Mutational analysis of a minibinder designed against a Massilia H-NS-like protein

The target was a protein from Massilia annotated as containing the C-terminal domain of the H-NS-like DNA-binding proteins. The sequence used may represent only part of it. The site was a largely helical stretch, polar and charged toward one end and richer in hydrophobic side chains toward the other.

Target sequence: MANIDLSGYNLAELKGLQFDIEKEIKNRQQQDVKKAREQILEIAQNMGISVEELLAKGTGKSKKAGGGAKVNPQYHNPADNSQTWTGRGRQPKWVVEALGKGKSLDDLRI

Starting design: GEEEEESESEEERRRRRLEMLIRIQRIQERILDALFDALVFLLKRIAILKNSGDDEGLEKVIEAFRFLLEALEKVFESYVEIQMAIFFNNQ

Backbone model:
Amino acid sequence: MANIDLSGYNLAELKGLQFDIEKEIKNRQQQDVKKAREQILEIAQNMGISVEELLAKGTGKSKKAGGGAKVNPQYHNPADNSQTWTGRGRQPKWVVEALGKGKSLDDLRI
Amino acid sequence: GEEEEESESEEERRRRRLEMLIRIQRIQERILDALFDALVFLLKRIAILKNSGDDEGLEKVIEAFRFLLEALEKVFESYVEIQMAIFFNNQ
């Protein structure tokens, strides 16, 4: 374990450390709340349930997401053909990375 | 120092408060477990209803899911507050 020598700190510094430690402990416990939510939503994804539909109540009016016909995937990751995207909604990380490399969406088109 | 008895009464009050906080925490843990199980159950119902095409049932189950998810988050936030009270109660 890290060897933290507290004898080099004056009283004001020790009080500051105490405050910072208490704040960090609370912050980490609050992260557990977020983890519980994320765990539930991950289970939903594994069941094939759209997290966006689940949380948005399904009342969105985006023509890209809700107004069109059922859309087959229009794009794929050339490095991994199992990674596809319909072109609707949030861009997957692999799409964002490809665009960052200077590719266009047409370059990813199936 | 409070106006209270510093040596015995203060220690006894601190211990009794700690016992109460721990009992509350255990109750919250049971509630959180139940909410998690209910949320997973509702996800299974949503999957079934999507396959069967029951759009009215699906909407109601999704609304229940949203309600319980919010409840989970609120109870968990209260649980964090109880944990903090327990953590800093022992002097």

The 91-residue binder initially met the site with two helices. The first lay against the target from Q39 to L54, while the second ran along it from E22 to L54. All structures and binding outcomes described here came from computational prediction, and none was measured. Each candidate was made by mutating the best design so far, called the reference, and was compared with it. Mutations always refer to the binder.

The first candidate, R66A in the second helix, underperformed the starting design in silico. The arginine had hydrogen bonded to the backbone of target E53 and L54, and with alanine the binder could not be placed reliably. A methyl group can neither reach that backbone nor donate a hydrogen bond, which probably explained the loss.

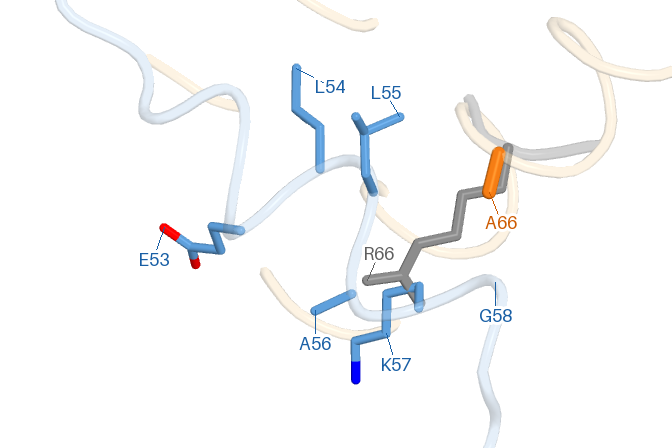
R66A is shown near target residues E53 to G58, with the old side chain gray, the new one orange and the target blue. In every panel, a dashed line is a polar contact in that particular model; the text counts only contacts that most of the models share.

Combining F36V in the first helix with F87G in the second was predicted to be very harmful. Binder F36 had rested against target Q39, I40 and I43, and binder F87 against target I25. The candidate had no dependable binding mode. Both mutations removed an aromatic ring, and glycine also tends to weaken helices, but their effects could not be separated.

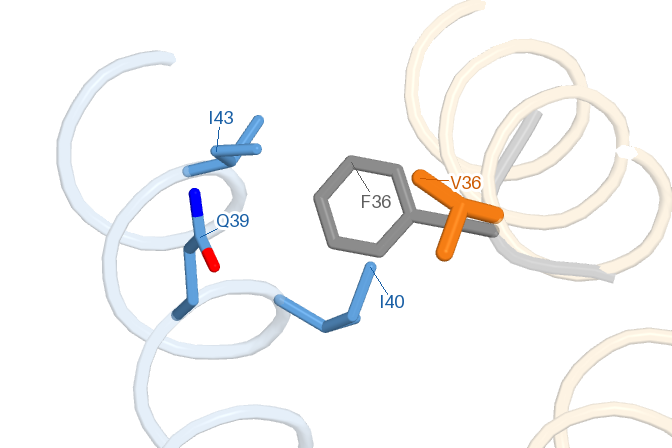
F36V is shown beside target Q39, I40 and I43, with the candidate laid onto the reference pose.

L72H, in the second helix, outperformed the reference in silico and was carried forward. Leucine had only grazed target I40, whereas histidine settled against it. Binder L69 also gained contact with I40, and binder M84 with target I25 and Q29, although binder Q83 lost Q29. The flat ring may have fitted beside I40 better than the branched leucine did.

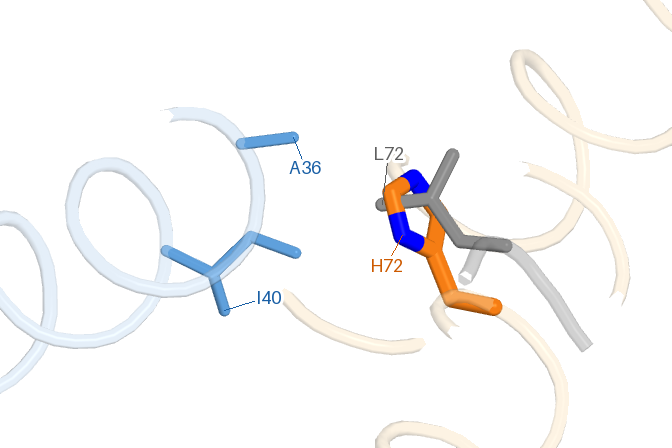
L72H is shown with target A36 and I40.

With I46M in the first helix, the candidate underperformed by a wide margin in silico. The isoleucine had lain against target I49, and the methionine version yielded no trustworthy complex. Since both residues are hydrophobic, the result suggested that the compact, branched shape of isoleucine mattered here.

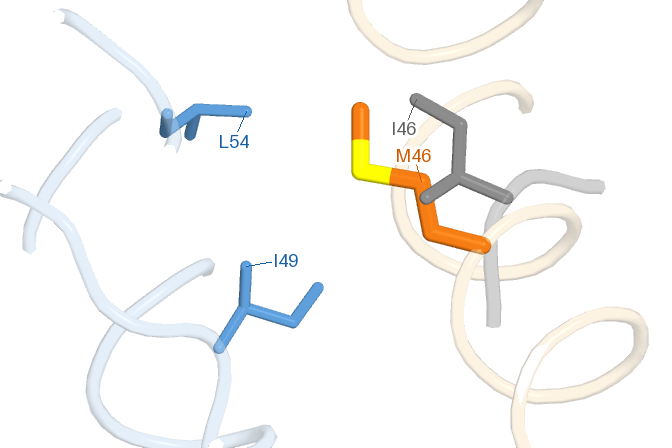
I46M is shown with target I49 and L54.

The second-helix mutations E59Y and F65P were together predicted to be severely harmful. Binder E59 had touched target T59, while binder F65 had covered target I40 and L54. The binder's position became uncertain. Proline would both remove the ring and interrupt the helical hydrogen bonds, making it a plausible cause, although the tyrosine could also have contributed.

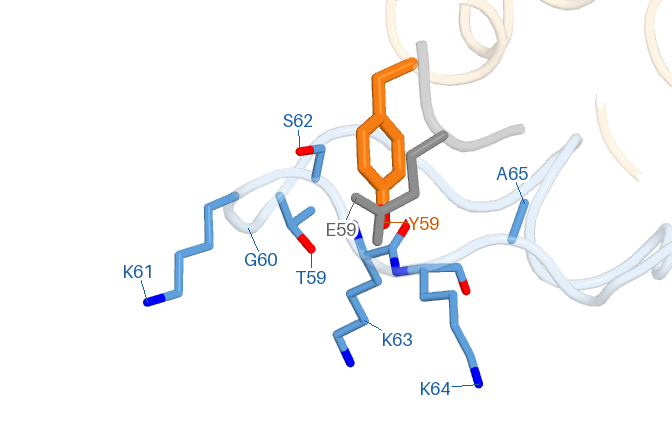
E59Y is shown alongside target residues T59 to A65.

A candidate carrying E59G and R66Y also greatly underperformed in silico. In the reference, binder E59 met target T59, and binder R66 leaned on target L54 while hydrogen bonding to the backbone of E53, L54 and A56. No reliable arrangement emerged after mutation. A rigid tyrosine seemed poorly suited to those bonds, but glycine may equally have loosened the helix.

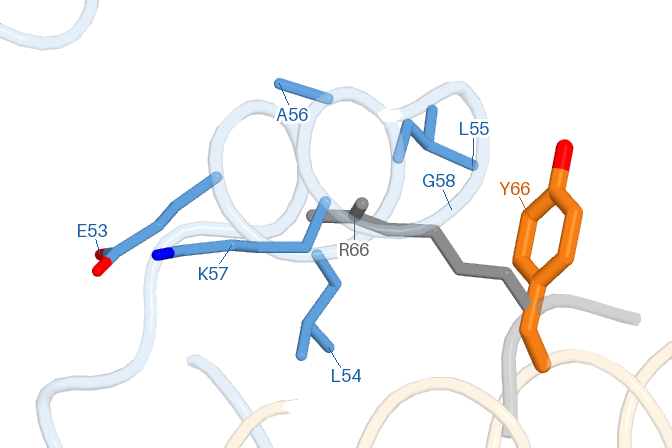
R66Y is shown near target residues E53 to G58.

H72F and E77M, both in the second helix, were jointly predicted to be helpful, and this candidate became the reference. Phenylalanine kept the histidine's contact with target I40 and added A36. Methionine kept the glutamate's contact with target V33 and added Q29. Elsewhere, binder E73 came to lie against target R37, and binder M84 lost Q29. More nonpolar surface along the target helix was a reasonable explanation, though neither mutation could be credited alone.

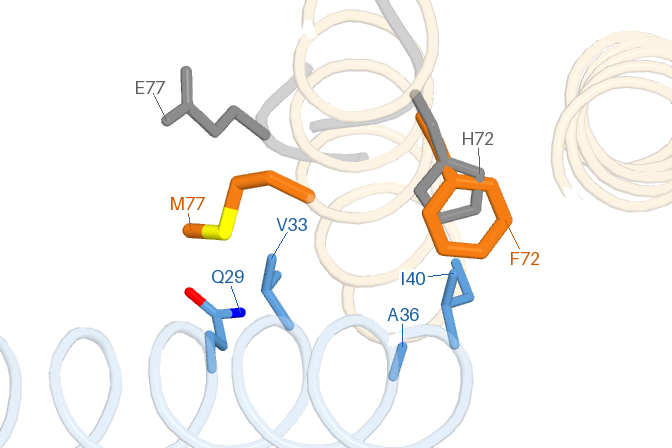
H72F and E77M are shown with target Q29, V33, A36 and I40.

K44M in the first helix was predicted to be harmless but brought no gain, so the reference was kept. Lysine and methionine both touched target M47. That contact apparently relied on the long aliphatic portion common to both side chains, with little need for the charge.

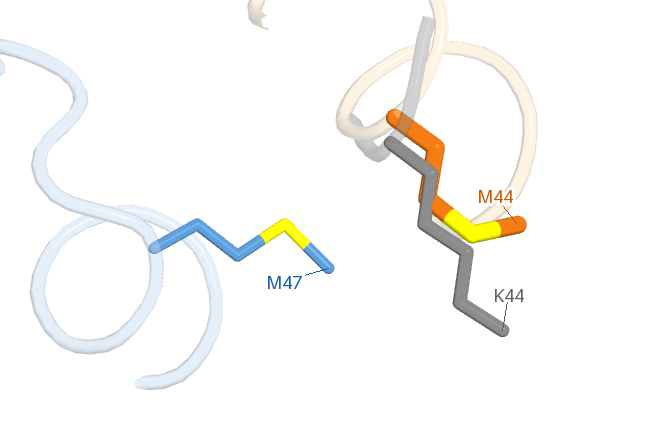
K44M is shown beside target M47.

Pairing I46T in the first helix with F76M in the second gave a candidate that markedly underperformed in silico. Threonine still met target I49, as isoleucine had. Methionine retained the phenylalanine's contacts with target V33 and A36 but lost D32. A smaller, more polar residue at 46 or the loss of a broad ring at 76 could have been responsible. Evidently, keeping most contacts did not guarantee a similar prediction.

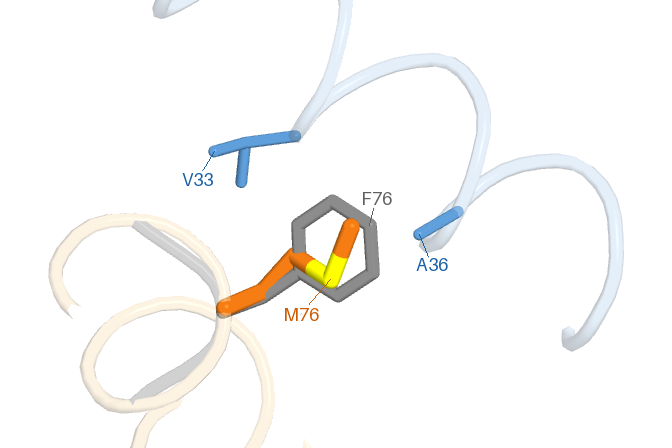
F76M is shown with target V33 and A36, with the old binder laid onto the new pose.

The single mutation F65M was predicted to be highly harmful. In the current reference, this phenylalanine spanned target I40, L41 and L54, and methionine left the complex without a credible geometry. Hydrophobicity alone therefore seemed insufficient, and the width and rigidity of the ring probably helped it bridge these side chains.

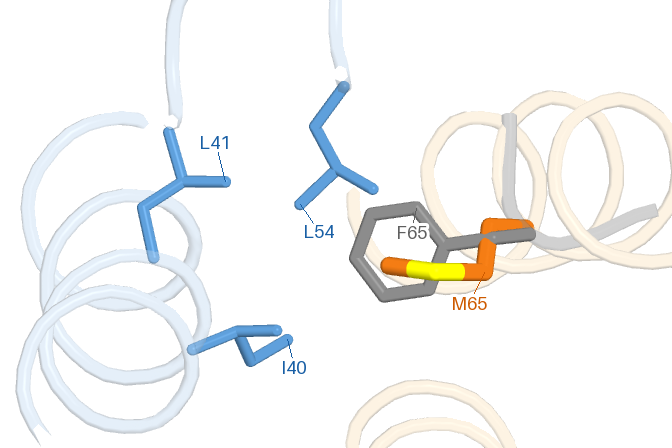
F65M is shown with target I40, L41 and L54, with the candidate laid onto the reference pose.

Introducing L58D and E73D into the second helix caused the design to underperform substantially in silico. Binder L58 had only brushed target E53, whereas binder E73 had contacted target V33 and R37 and formed a salt bridge with the latter. The candidate could not be positioned with confidence. The shorter acid at 73 may have fallen short of R37, and the new acid at 58 may have repelled E53 or disturbed the binder's fold.

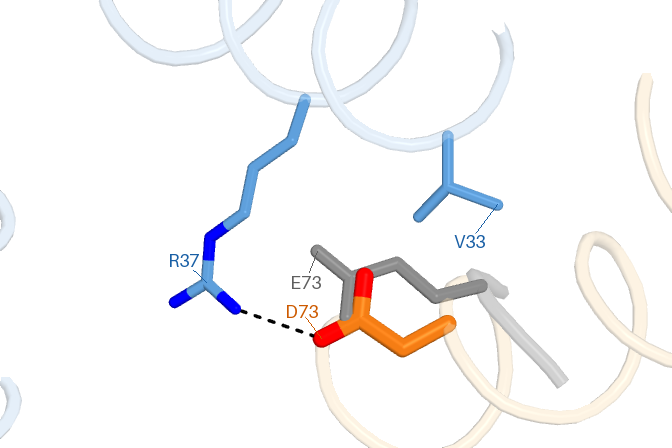
E73D is shown with target V33 and R37.

R66Q performed on a par with the reference in silico and was not adopted. Glutamine preserved the hydrogen bonds to the backbone of target L54 and A56, losing the one to E53. Taken with the alanine and tyrosine candidates, this suggested that position 66 was best served by a flexible hydrogen-bond donor, which did not have to be charged.

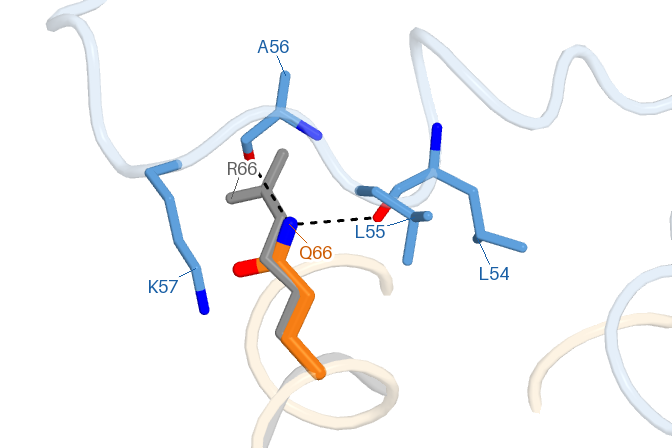
R66Q is shown near target L54, L55, A56 and K57, with the old binder laid onto the new pose.

For F65D, the predicted effect was strongly harmful. The ring's contacts with target I40, L41 and L54 gave way to an unresolved binding mode. Aspartate would cover little of this hydrophobic patch and would be costly to bury there, consistent with the preference for phenylalanine inferred from F65M.

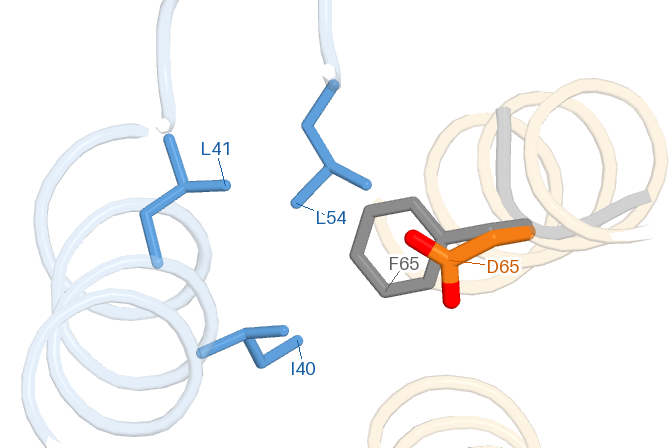
F65D is shown with target I40, L41 and L54, with the candidate laid onto the reference pose.

L43E in the first helix, combined with E73K in the second, underperformed heavily in silico. Binder L43 had nestled among target I43, A44, M47, I49 and L54, and binder E73 had touched target V33 and paired with R37. No convincing complex was obtained. One mutation put a charge into a hydrophobic cluster and the other set a positive charge opposite an arginine, so either might have sufficed.

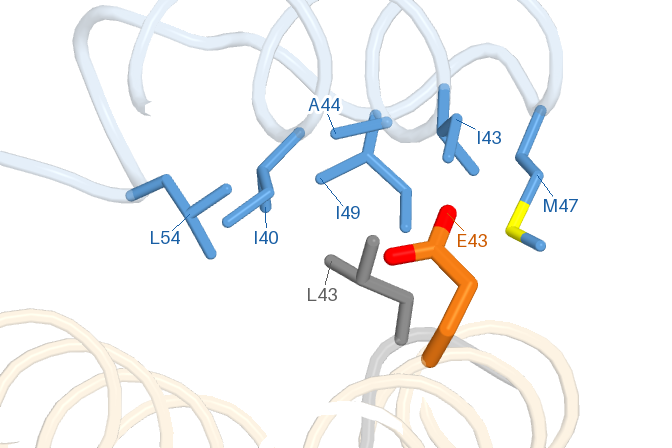
L43E is shown among target I40, I43, A44, M47, I49 and L54, with the candidate laid onto the reference pose.

V80L, in the second helix, was predicted to be helpful and was taken into the reference. Like valine, leucine lay against target Q29, but a backbone hydrogen bond with that residue now appeared as well. Binder M77 gained target K26, while binder F72 lost target A36. Leucine's side chain cannot hydrogen bond, so its greater reach and helix propensity may instead have altered how the helix sat on the target.

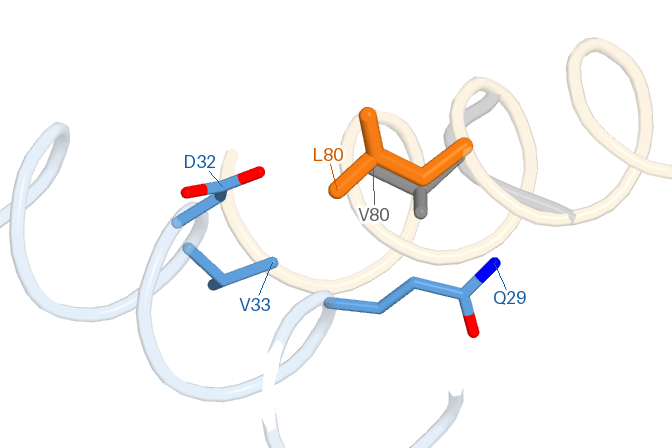
V80L is shown with target Q29, D32 and V33, with the old binder laid onto the new pose.

S9E in a loop and I62M in the second helix were together predicted to be harmless, with no advantage, and neither was retained. Position 9 made no lasting contact with the target in either form, and methionine met target E53 and L54 just as isoleucine had. Binder R66 gained contact with target L55, but lost its packing against L54 and its bond to the E53 backbone. Position 62 thus appeared to accept either hydrophobic shape.

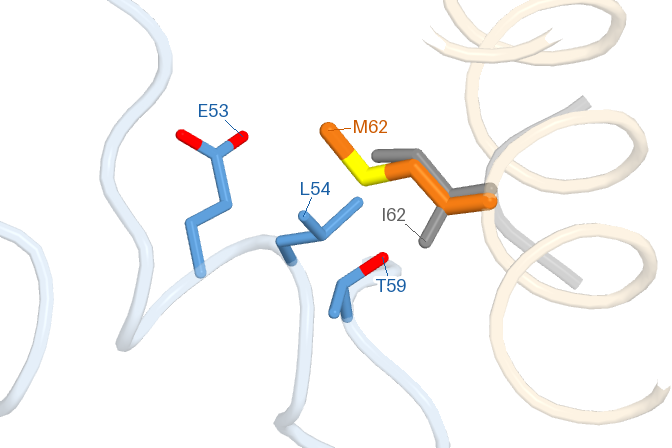
I62M is shown with target E53, L54 and T59.

The second-helix charge reversal E81K matched the reference in silico and was set aside. Glutamate had formed a salt bridge with target K26, whereas lysine only skimmed target Q29, and binder M77 lost its contacts with target K26 and Q30. The contacts did not explain why these losses cost nothing, although salt bridges at the edge of an interface often contribute little.

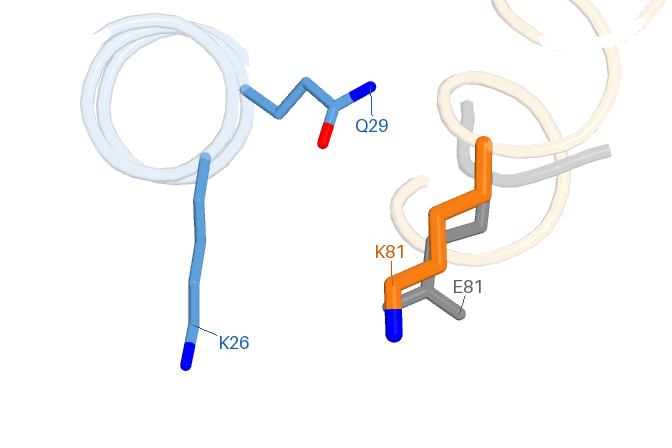
E81K is shown with target K26 and Q29.

The best design overall was the V80L candidate, which differed from the start by L72F (reached through histidine), E77M and V80L. It far outperformed the starting design in silico, and its interface was predicted with confidence.

Final design: GEEEEESESEEERRRRRLEMLIRIQRIQERILDALFDALVFLLKRIAILKNSGDDEGLEKVIEAFRFLLEAFEKVFMSYLEIQMAIFFNNQ

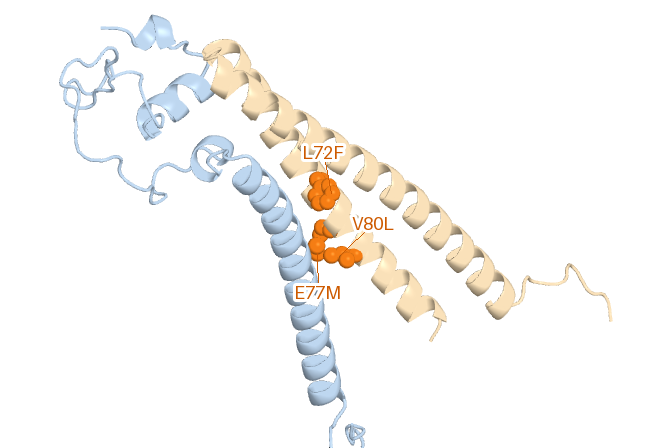
The final complex is shown with the target pale blue, the binder pale orange and the side chains that differ from the start as orange spheres.

Overall, the predictions favored close hydrophobic coverage of the target surface formed by I40, L41, I43, A44, M47, I49 and L54. The clearest preferences in the binder were phenylalanine at 65 and isoleucine at 46, where even methionine was predicted to be very harmful. Binder L43, F36 and F76 also appeared worth keeping, although each was changed only alongside another mutation. Along the target from Q29 to I40, the predictions favored leucine at binder position 80 and a ring at 72, with phenylalanine there accompanied by methionine at 77.

Among the binder's polar contacts, the predictions favored arginine or glutamine at 66 to bond with the target backbone around L54 and, less certainly, glutamate at 73 opposite target R37. Binder positions 44, 62 and 81 tolerated the replacements tried. The changes to avoid were shrinking the interface rings, truncating position 66 and placing charge against the hydrophobic patch, and probably also introducing proline or glycine into the second helix.